# Antibody Fv variants modelled against ImmR

The target was the HTH-type transcriptional regulator ImmR from Bacillota.

Target sequence: MYKRIRDLREDRDLTQKNMGEILNCSQRIYSNYECGDVDIPTQILIKLAEFHNTSVDYLLDLTDDKRPYSRKRNSST

Starting Fv, with heavy chain (HC) and light chain (LC) each numbered sequentially: VH: EVQLVQSGAEVKKPGESLKISCKGSGYTSNADAYGWVRQMPGKGLEWMGIIGPFTGETRYSPSFQGQVTISADKSITTAYLQWSSLKASDTAMYYCARIRLQRSARDKGLWGQGTLVTVSS VL: DIVMTQTPLSSPVTLGQPASISCRSSQSSDDPDAGNEYSWLQQRPGQPPRLLIYEVSNRASGVPDRFSGSGAGTDFTLKISRVEAEDVGVYYCMQSVEYPYTFGGGTKVEIK

Backbone model:
């Protein structure tokens, strides 16, 4: 179970079906990623970090810092 | 605030190309989808297709697949509907709509004012 | 594709009296997290569509409380408790459960 990925989705009040629409995959495939039944492909992790405006490290519970790393289109505030 | 503003009415002849636009302004979300709806004179509403949230991949309703091109330019928050060769049967009102996937969003569905397209000899 | 069947086609109503519009989906969603992604739209004469009800029963911003939605399974209802002159128009149900999204055929509400 990737709790942070689930928490970020739930904080925005999005369903797993919505995430499938956002990531262009089925709801069942997304559910498998979120619950950890299947390894998350690298490109999906990158999209999730971009979508939630955070880092892959945060998504994978490797840091407590939600802020994304500096990027070309980084948010300033 | 977010508003959907469509390009103006068009009068065209069969065989001509056309591209109409729908521009959002104000705040938008990467969980928003945009779509196009046709209303033929005196008829109901029909979905033509939708631009998916975030990735921007387009999904067409079957009867419109291959008949029109739906696209977007994220840099200016604008969606487009195009015909390469108009037919008289394309005469209709065309609406754009924004669908917010976030279930708690207060402005779940927003509609443009419509673009009347008239195709006649 | 999900077919949305809407009845009646026309609903002439006396001012101040209730109106009820029904919509039936050709299939139900089995995704509890998606909820019931069924909506009701109003289109007044000469105007674009306007969202009234989303997710079966939630009123959109600015929609008067005389409009209410309900339903379960495949059967959904829009009620107007006391029809006013401004409620004249065509009402559509819509599903966004799966692509392609589809509308009902519409119900014309008019004052008799």
């Amino acid at each position: 179970m990737y709790k942070r990925i689930r928490d970020l989705r739930e904080d925005r009040d999005l369903t797993q079906k919505n995430m499938g629409e956002i990531l262009n995959c089925s709801q069942r495939i997304y559910s498998n990623y979120e619950c950890g039944d299947v390894d998350i492909p690298t490109q999906i992790l990158i999209k999730l970090a971009e979508f939630h405006n955070t880092s892959v490290d945060y998504l994978l519970d490797l840091t407590d810092d939600k802020r994304p790393y500096s990027r070309k289109r980084n948010s300033s505030t | 605030e977010v508003q959907l503003v469509q390009s103006g009415a068009e009068v065209k002849k069969p065989g001509e190309s056309l591209k109409i636009s729908c521009k959002g302004s104000g705040y938008t979300s990467n969980a928003d989808a945009y779509g196009w709806v046709r209303q033929m004179p005196g008829k109901g509403l029909e979905w033509m297709g939708i631009i998916g949230p975030f990735t921007g991949e387009t999904r067409y309703s079957p009867s419109f697949q291959g008949q029109v091109t739906i696209s977007a330019d994220k840099s200016i928050t604008t969606a487009y509907l195009q015909w390469s060769s108009l037919k008289a049967s394309d005469t209709a009102m065309y609406y754009c709509a924004r669908i917010r996937l976030q279930r708690s969003a207060r402005d779940k569905g927003l509609w443009g004012q419509g673009t009347l397209v008239t195709v006649s000899s | 594709d999900i077919v949305m069947t809407q009845t009646p086609l026309s609903s002439p109503v006396t001012l101040g009296q209730p109106a009820s519009i029904s919509c039936r989906s050709s299939q139900s969603s089995d995704d509890p997290d998606a909820g019931n992604e069924y909506s009701w739209l109003q289109q007044r004469p000469g105007q674009p569509p306007r969202l009234l009800i989303y997710e079966v029963s939630n009123r959109a911003s600015g929609v008067p409380d005389r409009f209410s939605g309900s339903g379960a399974g495949t059967d959904f209802t829009l009620k107007i408790s006391r029809v006013e002159a401004e409620d004249v128009g065509v009402y559509y149900c819509m599903q966004s459960v799966e692509y392609p999204y589809t509308f009902g055929g519409g119900t014309k509400v008019e004052i008799k």

All structures and outcomes described here were computed, and none was measured experimentally.

Variant 1. HC Leu101Tyr and HC Arg103His, both in CDR-H3, ranked far worse than the starting design, which served as the first parent. In the parent, HC Leu101 lay against target Asn18, Glu21 and Ile22, while HC Arg103 touched target Thr15 and shared a backbone-to-backbone hydrogen bond with target Asp13. The variant could not be placed reliably on the target, so its new contacts were unknown. Tyrosine may have been too bulky for the helical surface that leucine covered, but its effect could not be separated from that of the histidine. Neither mutation was kept.

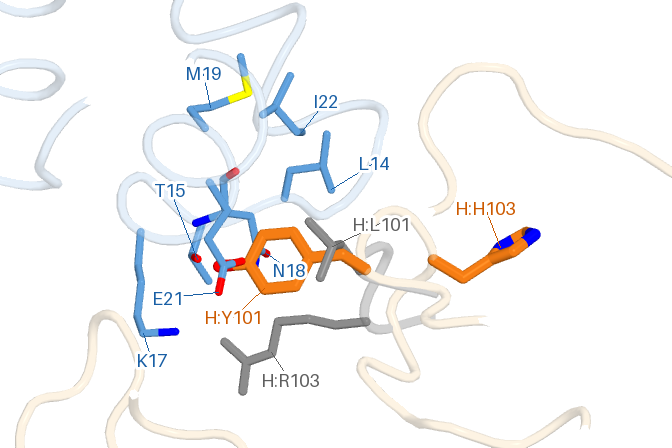
HC Leu101Tyr and HC Arg103His overlaid on the parent pose near target Thr15, Asn18, Glu21 and Ile22, with old side chains in gray, new ones in orange and target residues in blue. In every panel, a dashed line is a polar contact in that particular model; the description keeps to bonds found in a majority of the models.

Variant 2. Combining HC Leu101Arg in CDR-H3 with LC Val97Tyr in CDR-L3 gave a large predicted loss, and the parent was retained. The first mutation put a long, charged side chain where leucine had made nonpolar contact with target Ile22. The second enlarged a residue whose backbone was hydrogen-bonded to target Lys17. Such a bond does not need a particular side chain, although a larger one can move the loop that presents it. No dependable model of the complex emerged, and either change could have been responsible.

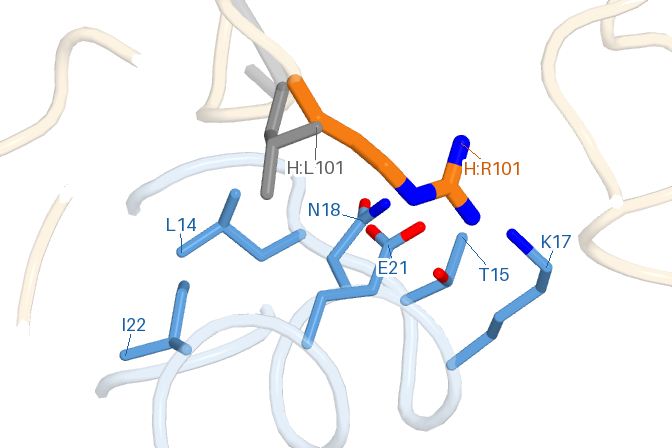
HC Leu101Arg overlaid on the parent pose beside target Asn18, Glu21 and Ile22.

Variant 3. The pair HC Asn30Trp and LC Val97Trp underperformed the parent by a wide margin in silico and was discarded. HC Asn30, in CDR-H1, had hydrogen-bonded to target Arg12 and to the backbone of target Phe51, and had also rested against that phenylalanine. A large indole would be unlikely to reproduce the geometry of this small amide, and the second tryptophan may have disturbed the LC backbone bond to target Lys17. Both explanations remained inferences because the variant's position on the target was uncertain.

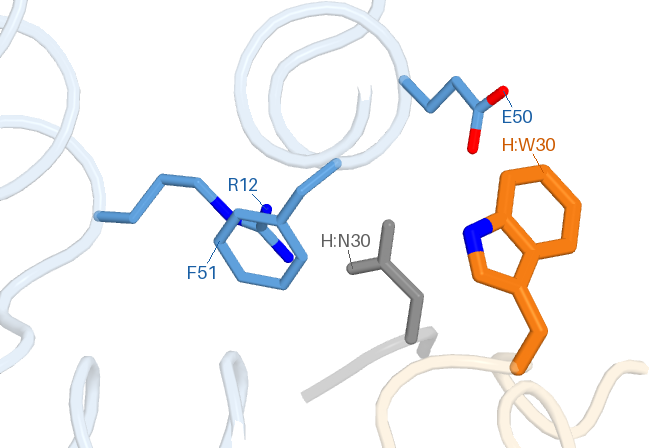
HC Asn30Trp overlaid on the parent pose with target Arg12, Glu50 and Phe51.

Variant 4. With LC Asp31Ser in CDR-L1 and LC Val97Tyr in CDR-L3, the design ranked far worse, leaving the parent unchanged. LC Asp31 had only grazed target Lys17 and Gln27, though its negative charge may have complemented the lysine. The prediction gave no trustworthy arrangement from which to read new contacts. Variants 2, 3 and 4 all placed an aromatic residue at LC position 97, which suggested limited room near target Lys17, but each also carried a second mutation.

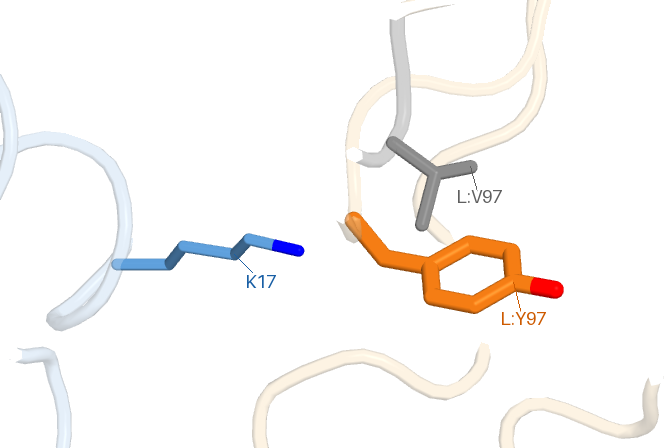
LC Val97Tyr shown with target Lys17.

Variant 5. HC Ser29Asp in CDR-H1 and LC Tyr99Arg in CDR-L3 produced a predicted gain, and this variant became the parent. HC Ser29 had made only marginal contact with target Arg12, whereas the aspartate formed a salt bridge with it. This placed a negative charge beside an arginine already engaged by HC Asn30. LC Arg99, like the tyrosine before it, scarcely reached target Glu21, despite their opposite charges. The new salt bridge was therefore the more plausible source of the gain, although neither mutation was tested alone.

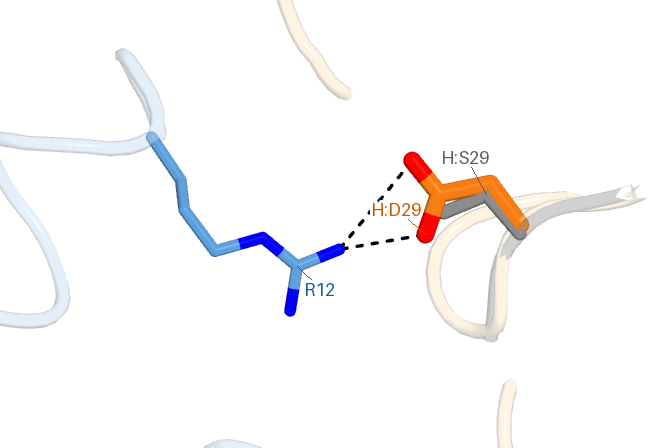
HC Ser29Asp shown with target Arg12.

Variant 6. The single CDR-H1 mutation HC Asp32Glu caused a large predicted loss and was not carried forward. HC Asp32 had no persistent contact with the target, and the glutamate variant yielded no reliable complex, so the contacts did not explain the result. The mutation preserved the charge and added just one methylene group. One possibility was that the shorter side chain helped to shape the loop carrying HC Asp29 and HC Asn30.

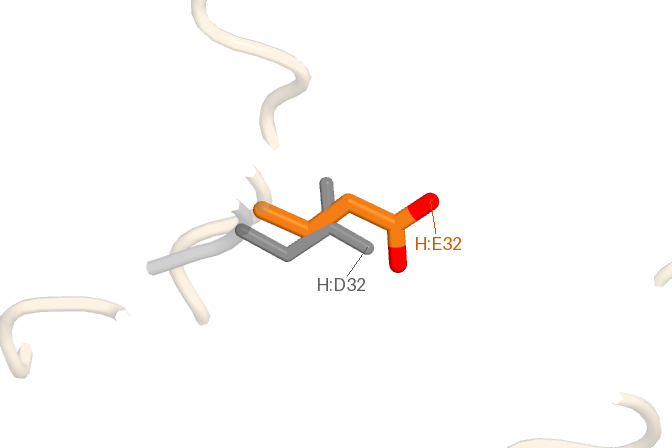
HC Asp32Glu, with no target residue close enough to be drawn.

Variant 7. LC Asp33Phe in CDR-L1, together with LC Tyr101Phe in CDR-L3, ranked far below the parent, and both were dropped. LC Asp33 had sat against Thr15 in a target loop, and LC Tyr101 had lightly brushed target Glu21. The mutations replaced a small acid with an aromatic ring and removed a hydroxyl group, making the binder less polar opposite two polar residues. That mismatch may have mattered, but the variant was docked too uncertainly to confirm it.

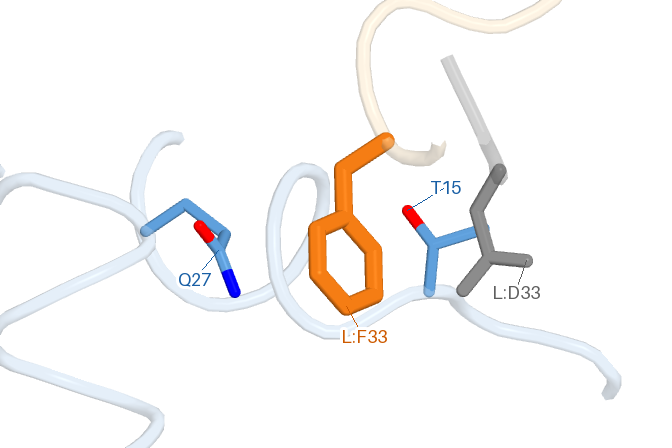
LC Asp33Phe overlaid on the parent pose near target Thr15 and Gln27.

Variant 8. A design carrying HC Asn30Tyr and LC Arg99Ala strongly underperformed in silico, so the parent stood. No credible binding geometry was obtained. Tyrosine, like tryptophan in variant 3, probably could not match the hydrogen bonds from HC Asn30 to target Arg12 and the target Phe51 backbone. LC Arg99 had less to lose, having only skimmed target Glu21, but a cost from removing its charge could not be excluded.

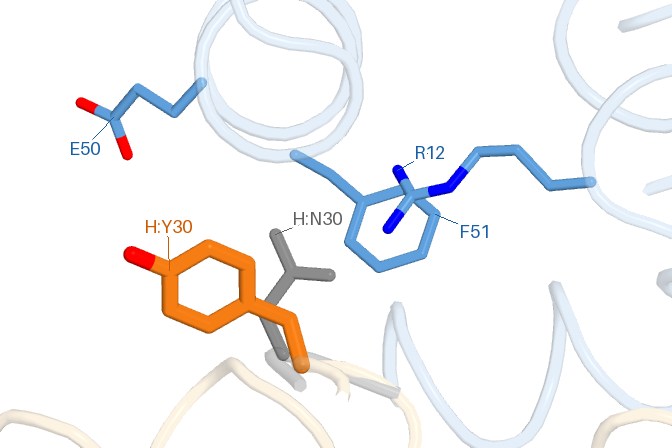
HC Asn30Tyr shown with target Arg12, Glu50 and Phe51.

Variant 9. Two CDR-L1 mutations, LC Asp31Ala and LC Asp33Leu, led to a large predicted loss and were set aside. In the parent, the first aspartate lay at the edge of contact with target Lys17 and Gln27, and the second met target Thr15. Exchanging both for nonpolar residues removed two negative charges from a loop near the lysine. Poorer electrostatic complementarity was a reasonable interpretation, although the variant had no well-defined placement to inspect.

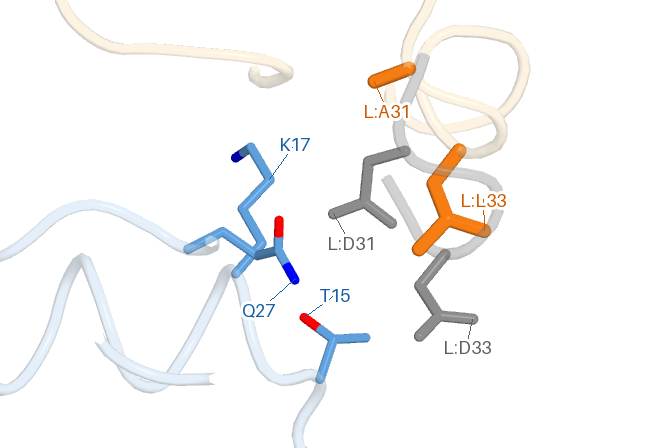
LC Asp33Leu and LC Asp31Ala overlaid on the parent pose with target Thr15, Lys17 and Gln27.

Variant 10. When LC Asp33Met was paired with LC Ser96Ala, the design ranked far worse and the parent was kept. LC Ser96, in CDR-L3, had made only glancing contact with target Lys17 and Glu21, and the variant's own contacts could not be assigned. Methionine followed phenylalanine and leucine as a hydrophobic replacement for LC Asp33 opposite target Thr15. Their shared outcome pointed to a preference for a small polar or acidic residue there, although none of them was tested in isolation.

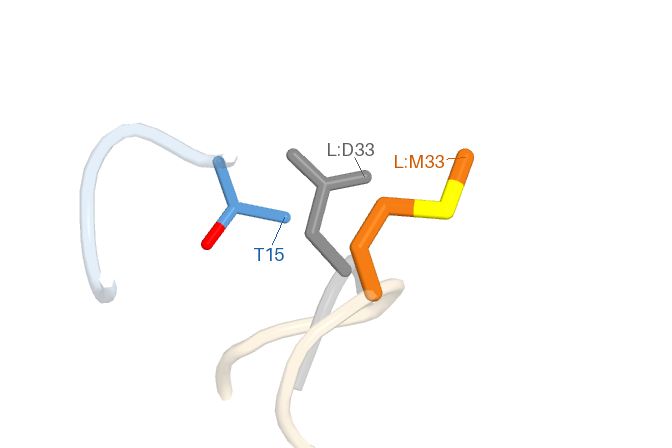
LC Asp33Met overlaid on the parent pose beside target Thr15.

Variant 11. HC Asn30Gln in CDR-H1 and HC Phe54Asp in CDR-H2 brought a large predicted loss, and neither was adopted. HC Phe54 had nestled among target Ile22, Lys47, Glu50 and Phe51, all helical residues. Aspartate removed that aromatic surface and would have put a negative charge near target Glu50. Glutamine kept the amide of HC Asn30 but extended it, perhaps beyond a suitable hydrogen-bonding position. The modelled complex was too uncertain to distinguish these effects.

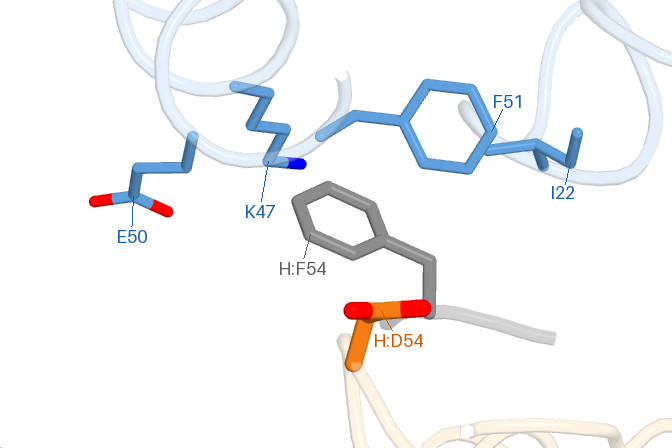
HC Phe54Asp overlaid on the parent pose among target Ile22, Lys47, Glu50 and Phe51.

Variant 12. The single CDR-H2 mutation HC Gly52Phe outperformed the parent in silico and replaced it. Glycine had made no lasting target contact, whereas phenylalanine packed against target Glu21 and Ile22. Nearby, HC Thr55 gained contact with target Ile22 and a hydrogen bond to its backbone, and HC Ala31 reached target Leu14. In exchange, HC Pro53 lost contact with target Ile22, HC Leu101 lost contact with target Glu21, and the salt bridge from LC Glu37 to target Lys17 disappeared. The ring probably filled unused space over the target helix, with the resulting adjustments outweighing these losses.

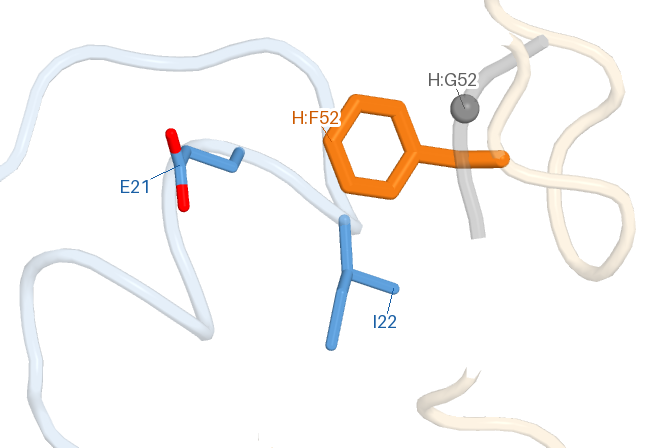
HC Gly52Phe shown with target Glu21 and Ile22.

Variant 13. HC Asn30Ser with LC Ser96Arg ranked worse than the new parent and was not retained. HC Ser30 preserved the hydrogen bonds to target Arg12 and the target Phe51 backbone, as well as the packing against that phenylalanine. LC position 96 had no consistent target contact in either this parent or the variant. The contacts therefore did not account for the loss, although they showed that another small polar residue could make the same modelled bonds as asparagine.

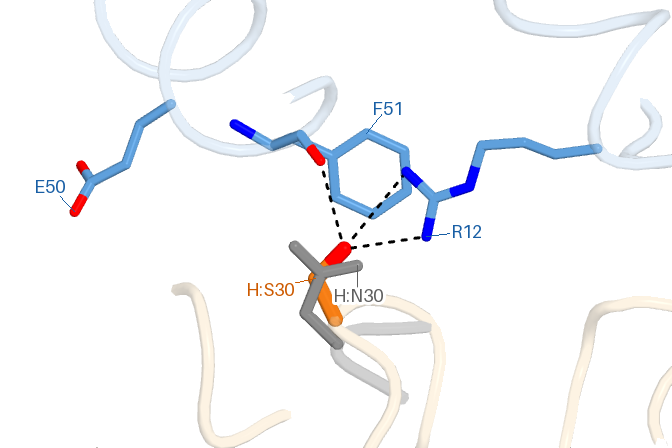
HC Asn30Ser shown with target Arg12, Glu50 and Phe51.

Variant 14. On its own, HC Asn30Val gave a large predicted loss, so asparagine was kept. Valine still lay against target Phe51, but the hydrogen bonds to that residue's backbone and to target Arg12 were both gone. Valine is similar in size to asparagine, yet its branched side chain has no donor or acceptor. This variant gave the most direct evidence that nonpolar packing alone was insufficient at HC position 30.

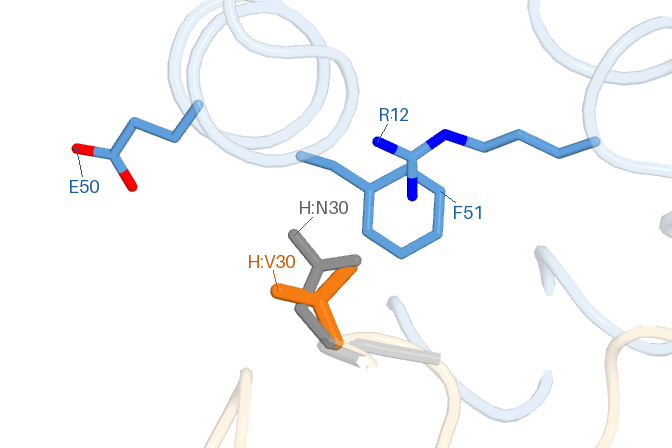
HC Asn30Val shown with target Arg12, Glu50 and Phe51.

Variant 15. The combination of HC Phe54Ser and LC Glu98Asp underperformed in silico and did not displace the parent. Serine stayed in touch with target Phe51 but no longer reached target Ile22, Lys47 or Glu50. In CDR-L3, shortening LC Glu98 removed a faint contact with target Lys17. New contacts from HC Gln102 to target Leu14, HC Arg103 to target Thr15 and LC Asp31 to target Gln27 evidently did not compensate. Loss of the aromatic ring was the likelier cause, consistent with variant 11, though neither variant isolated it.

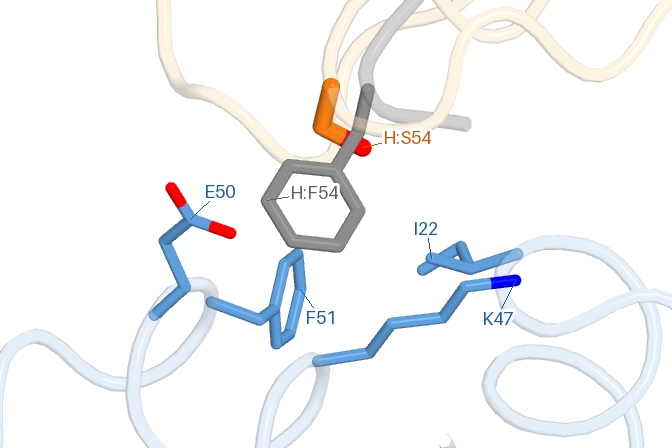
HC Phe54Ser shown with target Ile22, Lys47, Glu50 and Phe51.

Variant 16. HC Glu57Asn in CDR-H2 and LC Arg99Tyr in CDR-L3 ranked better, and both were carried forward. HC Glu57 had touched and hydrogen-bonded to target Asn24. Asparagine kept the packing but bonded instead to the backbone of target Glu21. LC Tyr99, a return to the starting residue, also hydrogen-bonded to target Glu21, which arginine had hardly contacted, while HC Thr55 ceased to pack against target Ile22. Two neutral donors, with one less negative charge nearby, may have suited the target glutamate, but the gain could not be assigned to either mutation.

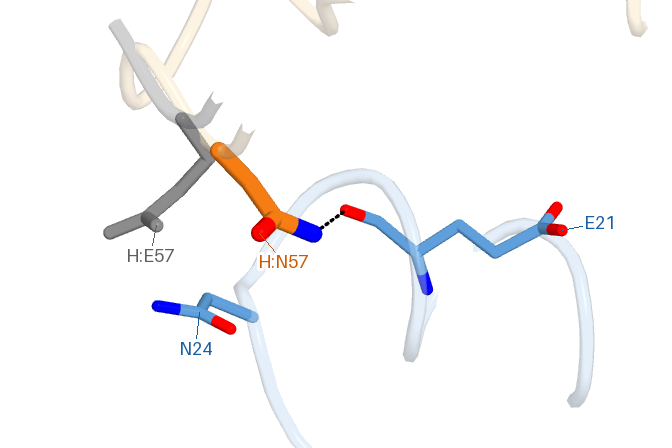
HC Glu57Asn shown with target Glu21 and Asn24.

Variant 17. Introducing HC Asp29Pro and HC Ala31Leu into CDR-H1 resulted in a large predicted loss, and the parent was retained. Proline gave up the salt bridge to target Arg12, while leucine touched the same target residues as alanine, Leu14 and Phe51. Between them, the unchanged HC Asn30 lost both of its hydrogen bonds. HC Leu101 also lost contact with target Asn18, although HC Gln102 gained a hydrogen bond to the target Arg12 backbone. The rigidity of proline, the bulk of leucine or both may have shifted CDR-H1 out of position.

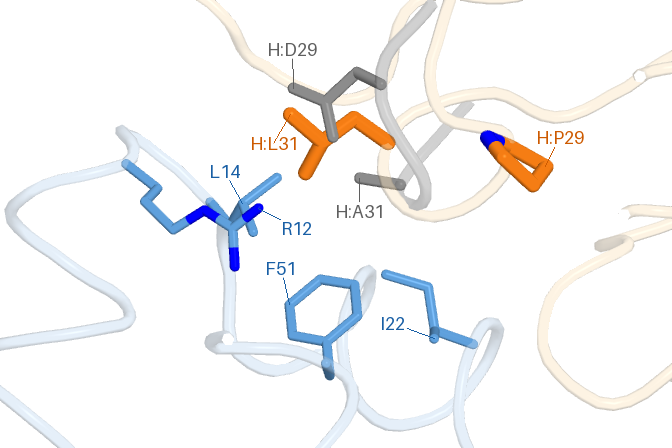
HC Ala31Leu and HC Asp29Pro shown with target Arg12, Leu14, Ile22 and Phe51.

Variant 16 was the best design overall. It ranked far better than the start, and its interface was predicted with moderate confidence. It carried HC Ser29Asp, HC Gly52Phe and HC Glu57Asn, while its LC had returned to the starting sequence.

Final Fv: VH: EVQLVQSGAEVKKPGESLKISCKGSGYTDNADAYGWVRQMPGKGLEWMGIIFPFTGNTRYSPSFQGQVTISADKSITTAYLQWSSLKASDTAMYYCARIRLQRSARDKGLWGQGTLVTVSS VL: DIVMTQTPLSSPVTLGQPASISCRSSQSSDDPDAGNEYSWLQQRPGQPPRLLIYEVSNRASGVPDRFSGSGAGTDFTLKISRVEAEDVGVYYCMQSVEYPYTFGGGTKVEIK

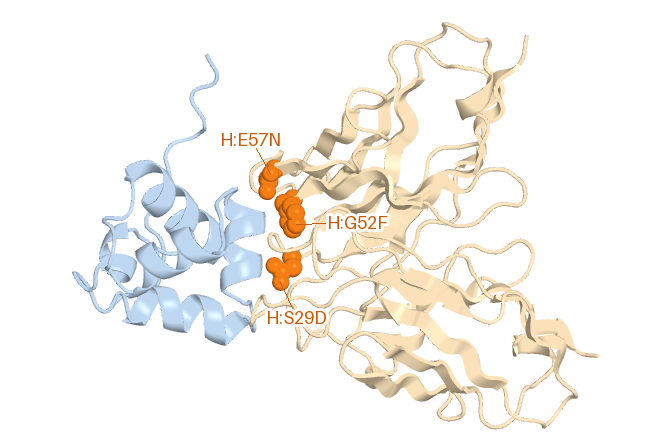
The whole final complex, with the target in pale blue, the binder in pale orange and side chains that differ from the start as orange spheres.

Taken together, the predictions favored a binder that met target Arg12 and Phe51 with a compact, polar CDR-H1: an acid at HC position 29, a hydrogen-bonding asparagine at HC 30 and, less certainly, a small residue at HC 31. Around target Ile22 they favored hydrophobic packing, with phenylalanines at HC 52 and 54 and leucine at HC 101. Target Glu21 was best served by neutral donors at HC 57 and LC 99. In the final model, backbone hydrogen bonds from HC Arg103 and HC Ser104 to target Asp13, and from LC Val97 to target Lys17, supported these contacts, as did a salt bridge from the framework residue HC Lys74 to target Glu50.

The predictions most clearly disfavored valine at HC 30 and glutamate at HC 32, each tested alone. Paired mutations argued more tentatively against larger residues at HC 30, proline at HC 29, small polar residues at HC 54, tyrosine or arginine at HC 101, aromatic residues at LC 97 and hydrophobic replacements for LC Asp33.